The binder covered a stretch of the phosphatase NudJ, from Gammaproteobacteria, built mostly of strands and loops, where hydrophobic side chains lie among charged ones. Every structure and outcome described here was computed, with no affinity measurement behind it.

Target sequence: MVWKPNVTVAAVVEHDGRYLLVEEVIEGRRVFNQPAGHLEPGESLPDAARREVREETGWAFEPEALVAVQLLPVSDALTFLRFTFCGNVHDHRPGQPLDEGIVATHWLTRAEIEDRRKRLRSPLVLDSVHAYESGQRCPLSLLRHYP

Starting binder, a helical miniprotein of 83 residues: SNLTPAEAEAKYKELVSLVAAGKLEGDYDLISFILNFLERNPEYAGRFIKEAKASSDLRFSLLLYFPSYKEMMRYLRDVEAKQ

Predicted complex (target, then binder):
């Protein structure tokens, strides 16, 4: 069997010093994350990010740059390869049904995210914010899709 | 691993207890330890699946590091199938 990572996408969306986060309930407990999820068959990486932000927050997301590619080994057989984008949102649909488990969206400062460190779903949330704040950007033209 | 059966049993119980406690935010070391233990000792995978189905605390701790319950259970079944 050929070893393969799990490919995911995520979005860092910043407006006036505040970052878009989602609040979800897992086993009755409230946790915080960036909009994120798996790449699906047939999707480009930017399209997966657009889909996940819409599904989890009700915002249309326009990716502008790649902030990080994060390789997170969890075990010998389980590794995540995450493509984290930055960009802007528009066209909020406040009545749109969100993904199961999502209970709210929030615009949080970095300090407010840090205050929630024990309730963040992933160490990659703060890592992504730090990468974004450092000015790290790769053009989306680096990402080639062959449908 | 070259653990004796008694050592493996003791290690399994320790790791499951620590994971169910859920006290360490972002502690991939703890999750890494239990998942690597199961991969190296797949005879424990079936037992672990039963315990995860029965324990909300254990599910919560694992689900911090998996994208969904479905993905978590698929992984565990694949480990079990390797024994």
């Amino acid at each position: 069997m050929v070893w393969k990572p799990n490919v995911t996408v995520a979005a860092v969306v910043e407006h006036d010093g505040r970052y878009l986060l989602v609040e979800e309930v897992i086993e009755g407990r409230r946790v915080f994350n960036q909009p994120a999820g798996h790449l699906e068959p047939g999707e480009s990486l930017p399209d997966a990010a657009r889909r996940e932000v819409r599904e989890e927050t009700g915002w249309a997301f326009e990716p502008e740059a790649l902030v990080a590619v994060q390789l997170l080994p969890v075990s010998d057989a389980l590794t995540f390869l995450r493509f984290t984008f930055c960009g802007n949102v528009h066209d909020h649909r406040p009545g749109q049904p969100l993904d199961e488990g999502i209970v709210a969206t929030h615009w949080l400062t970095r300090a407010e995210i840090e205050d929630r460190r024990k309730r963040l779903r992933s160490p990659l949330v703060l890592d992504s914010v730090h990468a974004y704040e450092s000015g790290q950007r790769c053009p989306l033209s680096l990402l080639r899709h062959y449908p | 691993s070259n653990l004796t059966p008694a050592e493996a049993e003791a290690k399994y119980k320790e790791l499951v207890s620590l994971v169910a406690a859920g006290k360490l935010e972002g502690d991939y070391d703890l999750i890494s330890f239990i998942l690597n233990f199961l991969e190296r000792n797949p005879e424990y995978a079936g037992r672990f699946i039963k315990e995860a189905k029965a324990s909300s605390d254990l599910r919560f701790s694992l689900l911090l590091y998996f994208p969904s319950y479905k993905e978590m259970m698929r992984y565990l079944r694949d480990v079990e199938a390797k024994q």

The binder's second helix lay along target residues L72 to A77. Its fourth helix and the following loop met the target's I26, E27, R29, V31 and R121, as well as H38, L78 and F80. Each round made one or more replacements in the reference, meaning the best design so far, and was judged against it.

Round 1 replaced E with W at position 39, in the second helix. The glutamate had hydrogen-bonded to the target's S75 and to the backbone of D76 and A77, and rested against A77, despite lying near the negative charge of D76. The variant scored far below the reference. Tryptophan kept only the contact with A77, which suggests that added bulk was a poor exchange for hydrogen bonds.

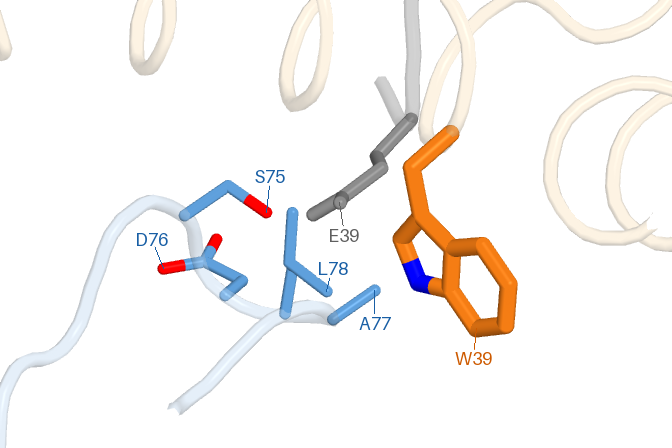
E to W at binder position 39 beside target S75, D76, A77 and L78, with the old side chain gray, the new one orange and target residues blue. The close-ups each come from a single predicted structure, whose polar contacts are dashed; the text counts only contacts that most of the models share.

Round 2 changed E to F at position 25, a loop residue that had only grazed the target's K118. Predicted affinity was essentially unchanged, and the reference was kept. Phenylalanine lay against the target's V31, K118 and R119, and the binder's Y65 gained contact with target V74. Extra contacts did not by themselves improve the design.

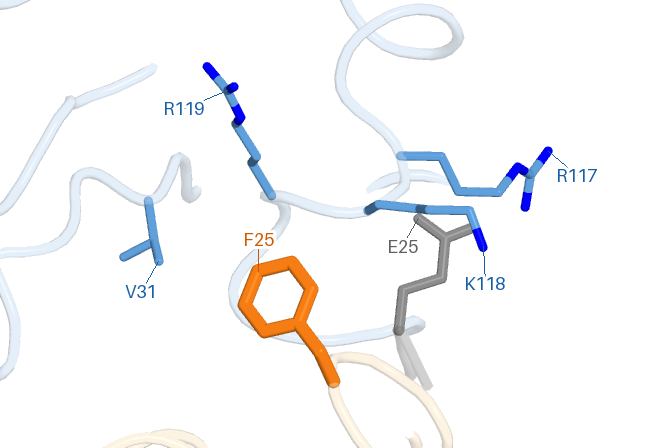
E to F at position 25, with target V31, R117, K118 and R119.

Round 3 tried E to K at position 39, reversing the charge of the residue bonded to the target's S75, D76 and A77. This variant was expected to be a much weaker binder, and it could not be placed reliably on the target. A positive charge beside D76 might look attractive, but lysine, like tryptophan, cannot accept hydrogen bonds from backbone NH groups. That ability probably mattered more than repulsion from D76.

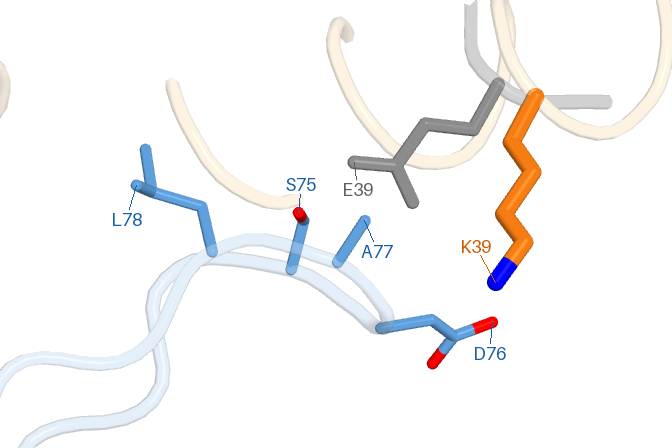
E to K at position 39, with target S75, D76, A77 and L78.

Round 4 combined E to D at position 25, D to E at position 29 and K to E at position 53. The binder's E25 had brushed target K118, while the other two, in the second and third helices, had no lasting contact with the target. The variant was superior by the score and became the reference, with all three replacements carried forward. D25 only skimmed the target's R117 and K118, and E29 and E53 remained out of contact. The interface therefore did not explain the gain, and no single replacement could be credited.

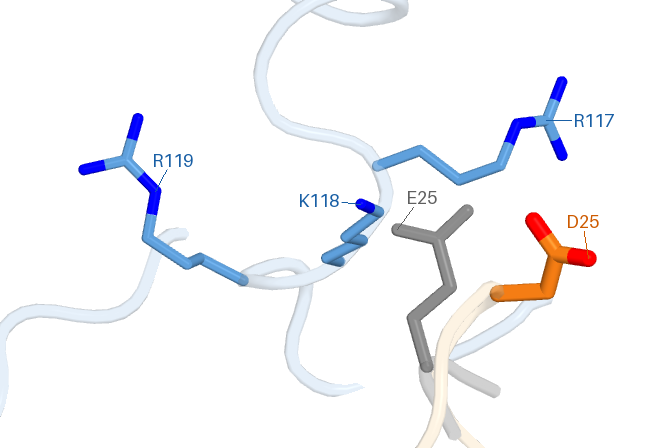
E to D at position 25, with target R117, K118 and R119.

Round 5 exchanged R for E at position 47, a third-helix site with no persistent target contact. Predicted affinity was higher, and E47 joined the reference. The glutamate made no stable contact either. As in round 4, the binder had become more negative, which may have suited the target's nearby basic residues or the binder's own fold, but the contacts offered no explanation.

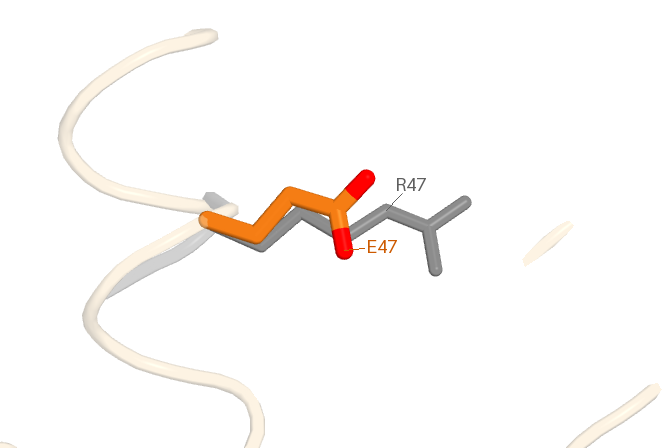
R to E at position 47, with no target residue near enough to be drawn.

Round 6 replaced R with Y at position 59, in the fourth helix, where arginine had lain against the target's E27 and formed a salt bridge with it. The result was far inferior by the score. Tyrosine still touched E27 but could not pair with its charge, and the binder's S56 and F60 lost their hydrogen bond and packing with E27, respectively. The salt bridge seems to have held this cluster of interactions together.

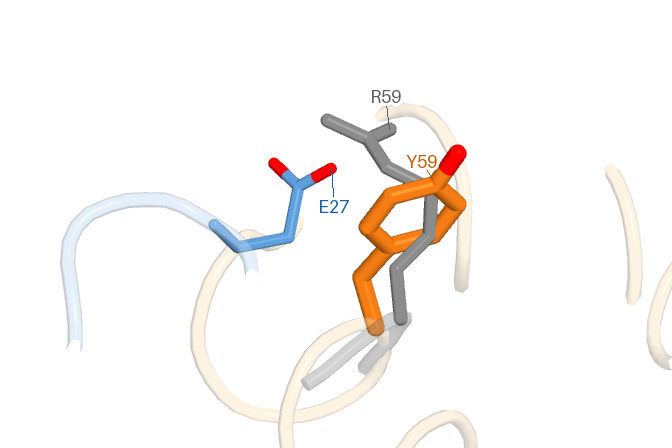
R to Y at position 59, with target E27.

Round 7 made three replacements in the fourth helix: R to L at position 59, L to V at position 63 and L to V at position 64. R59 had paired with target E27. L63 had touched the target's I26 and E27 and made a backbone hydrogen bond to R121, against which L64 rested. Predicted affinity was much lower. L59 touched E27 without a salt bridge, and the S56 and F60 contacts with E27 vanished again. V63 kept its packing, while the R121 bond passed to V64, which also reached I26. A new salt bridge from binder D25 to target K118 did not compensate. Losing arginine was a plausible cause, given round 6, though the valines may have contributed.

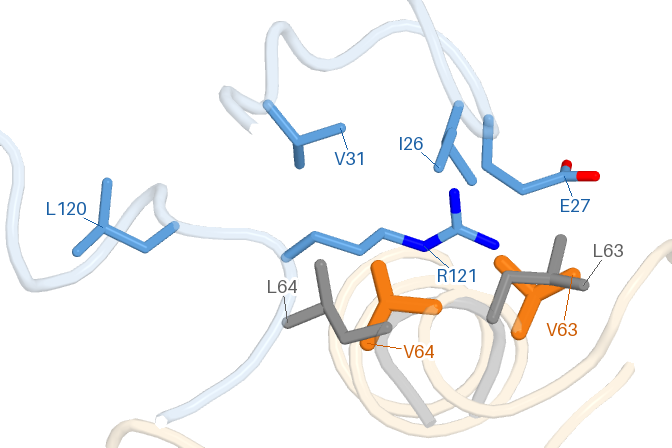
L to V at positions 63 and 64, with target I26, E27, V31, L120 and R121.

Round 8 brought together S to A at position 56, L to Q at position 64 and F to Y at position 66. On the target, S56 had hydrogen-bonded to E27, L64 had leaned on R121, and the loop residue F66 had packed against L78 while bonding to R121 through its backbone. The combination scored below the reference. A56 hardly reached E27, Q64 traded packing for a backbone hydrogen bond to R121, and Y66 preserved both of phenylalanine's interactions. The missing serine hydroxyl or leucine packing could account for the decline, but neither was tested alone.

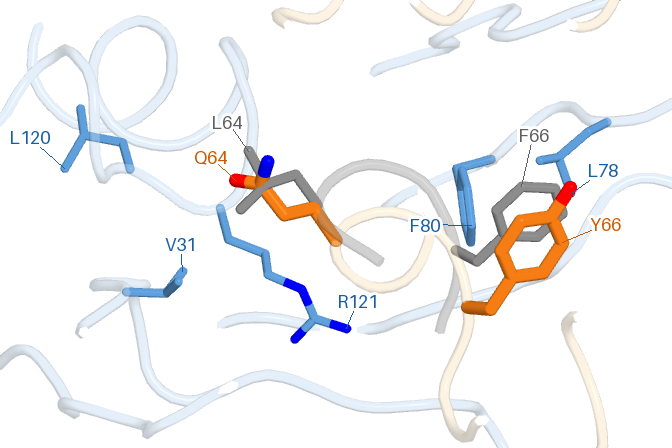
F to Y at position 66 and L to Q at position 64, with target V31, L78, F80, L120 and R121.

Round 9 changed Y to F at position 28, D to E at position 57 and L to D at position 63. Y28, in the second helix, had covered the target's L72, P73 and V74 and hydrogen-bonded to the P73 backbone. D57 had formed a salt bridge with target R29, and L63 had met I26, E27 and R121. A much weaker binder was predicted. F28 lost P73 altogether, while E57 kept the salt bridge. D63 added a salt bridge to R121 but no longer packed against E27, and the binder's S56 now touched E27 without bonding to it. The new ion pair and small gains at binder P67 and Y75 were not enough, perhaps because a charge sits poorly against hydrophobic I26.

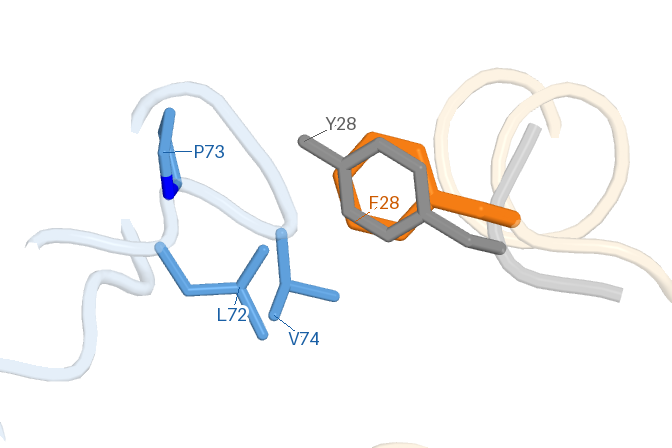
Y to F at position 28, with target L72, P73 and V74.

Round 10 introduced R to E at position 59, F to Q at position 60 and F to D at position 66. R59 had been the partner of target E27, F60 had spread across the target's I26, E27, R29 and V31, and F66 had contacted L78 and R121. The variant was far inferior by the score, and no dependable binding position emerged. Placing an acid opposite E27 and removing two aromatic rings could each have been damaging, but their effects could not be separated.

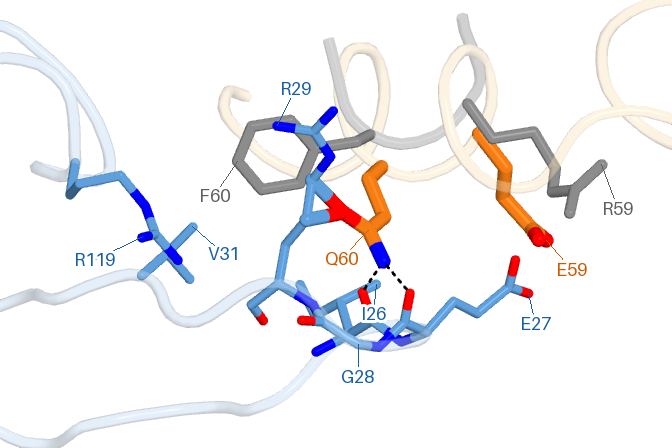
F to Q at position 60 and R to E at position 59, with target I26, E27, G28, R29, V31 and R119.

Round 11 took F to D at position 66 alone, removing the ring that had rested on target L78 from a residue whose backbone bonded to R121. Predicted affinity was far lower. Aspartate kept the backbone bond, and binder P67 added another to R121, but D66 touched target F80 instead of L78. Farther away, the binder's Y28 lost its hold on P73 and V74. A small charged group probably suited this hydrophobic patch poorly and disturbed how the whole binder sat.

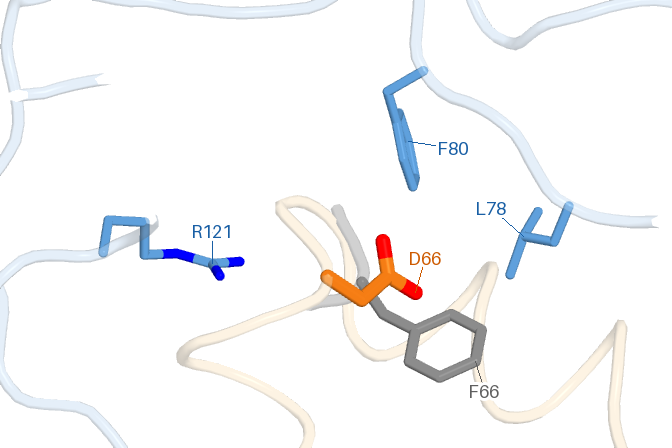
F to D at position 66, with target L78, F80 and R121.

Round 12 replaced Y with L at position 75, in the fifth helix, where tyrosine had only lightly touched the target's S75, A77 and L78. The two designs scored about level, so tyrosine stayed. Leucine settled against A77, and the binder's L35 gained contact with target S75. This peripheral position appeared to tolerate either side chain.

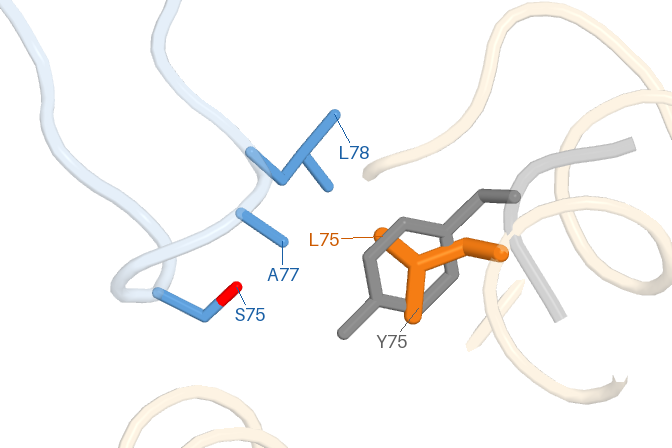
Y to L at binder position 75, with target S75, A77 and L78.

Round 13 tested L to F at position 63, which had packed against the target's I26 and E27 and bonded to R121 through its backbone. The variant was expected to be a weaker binder. Phenylalanine retained all of these interactions, so the contacts did not account for the drop. Leucine's size and shape may simply have fitted better.

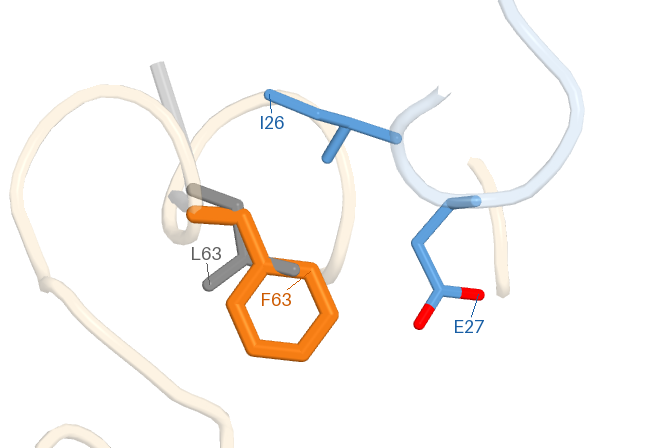
L to F at position 63, with target I26 and E27.

Round 14 paired Y to F at position 28 with L to I at position 63. Tyrosine had engaged the target's L72, P73 and V74, and leucine had engaged I26, E27 and R121. This pair was inferior by the score. F28, lacking the hydroxyl, again lost both its hydrogen bond and its packing with P73. I63 merely grazed I26 and R121, although binder L64 picked up target V31. Both replacements gave up interactions, so either might have been responsible.

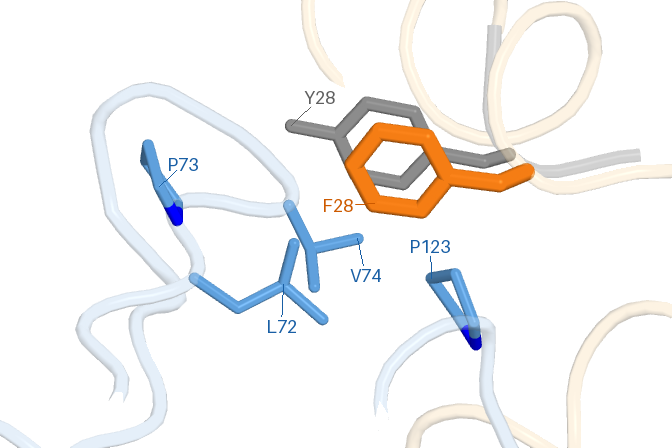
Y to F at position 28, with target L72, P73, V74 and P123.

Round 15 changed E to D at position 29, restoring the starting residue at a site with no regular target contact. Predicted affinity stayed about the same, and the reference kept E29. Aspartate also stayed clear of the target. This suggested that the gain in round 4 owed more to position 25, position 53 or both.

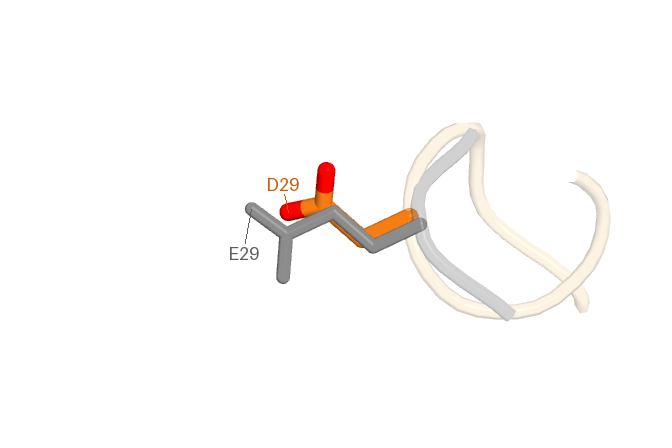
E to D at binder position 29, with no target residue within drawing range.

Round 16 combined F to M at position 48, in the third helix, with S to N at position 68, in the loop after the fourth. Neither old residue had consistently touched the target. The variant scored above the reference and took its place, carrying both replacements. Neither new residue formed a lasting contact. A change in the binder's internal packing or loop shape was conceivable, but the cause remained unresolved.

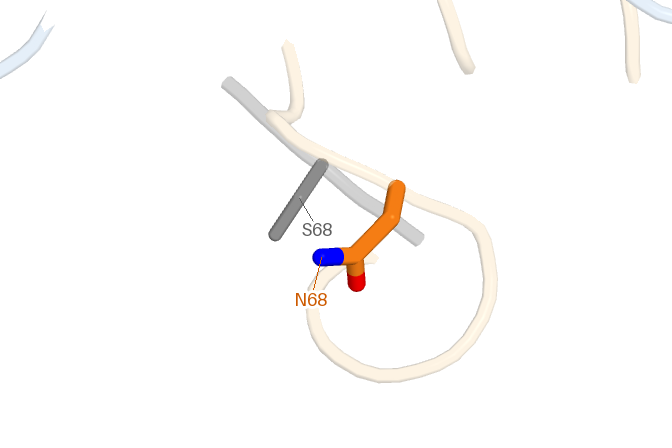
S to N at position 68, with no target residue close enough to show.

Round 17 made the replacements E to K at position 39, R to D at position 40 and L to I at position 63. E39 had bonded to target residues S75 through A77, R40 had formed a salt bridge with D76, and L63 had contacted I26, E27 and R121. The variant scored far below the reference, and its placement on the target was uncertain. K39 alone had already had that effect in round 3. D40 might also have repelled D76, but its share and that of I63 were unknown.

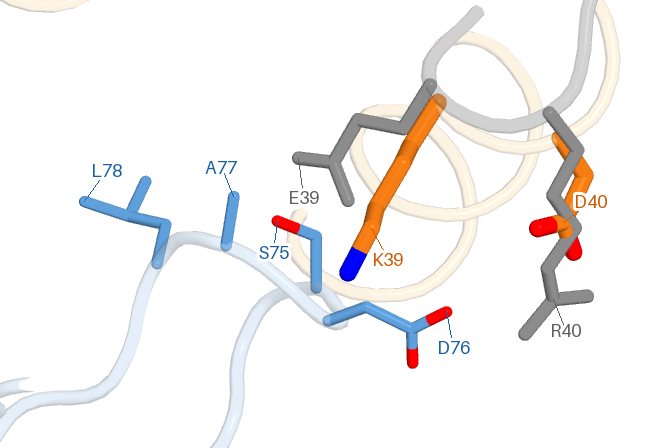
E to K at position 39 and R to D at position 40, laid onto the earlier design's pose, with target S75, D76, A77 and L78.

The best design overall came from round 16 and carried D25, E29, E47, M48, E53 and N68. Its interface was confidently modelled, and it was expected to be a much stronger binder than the starting design.

Final sequence: SNLTPAEAEAKYKELVSLVAAGKLDGDYELISFILNFLERNPEYAGEMIKEAEASSDLRFSLLLYFPNYKEMMRYLRDVEAKQ

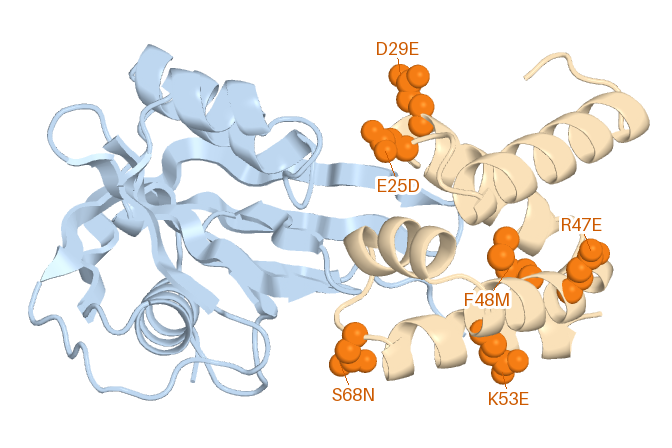
The final complex, with the target pale blue, the binder pale orange and side chains that differ from the start as orange spheres.

For this target, the predictions favored keeping the starting interface and adjusting the residues around it. Single replacements gave the clearest evidence for four binder positions: glutamate at 39 to accept hydrogen bonds from the target's S75 to A77, arginine at 59 to pair with E27, leucine at 63 against I26, and a hydrophobic ring at 66 against L78. Other contacts persisted but were never tested individually. The binder's Y28 offered a ring and a hydroxyl to L72 through V74, S32 and N36 bonded to the target backbone, R40 paired with D76, S56 bonded to E27, D57 paired with R29, and F60 covered I26 and V31.

The predictions argued against tryptophan or lysine at 39, losing the positive charge at 59, a larger ring at 63 and an acid at 66. New contacts at peripheral positions 25 and 75 brought no clear benefit. The computed gains all came from residues with little or no target contact, and two of the three improving rounds made the binder more negative, so such positions merit exploring even when the contacts cannot say why they help.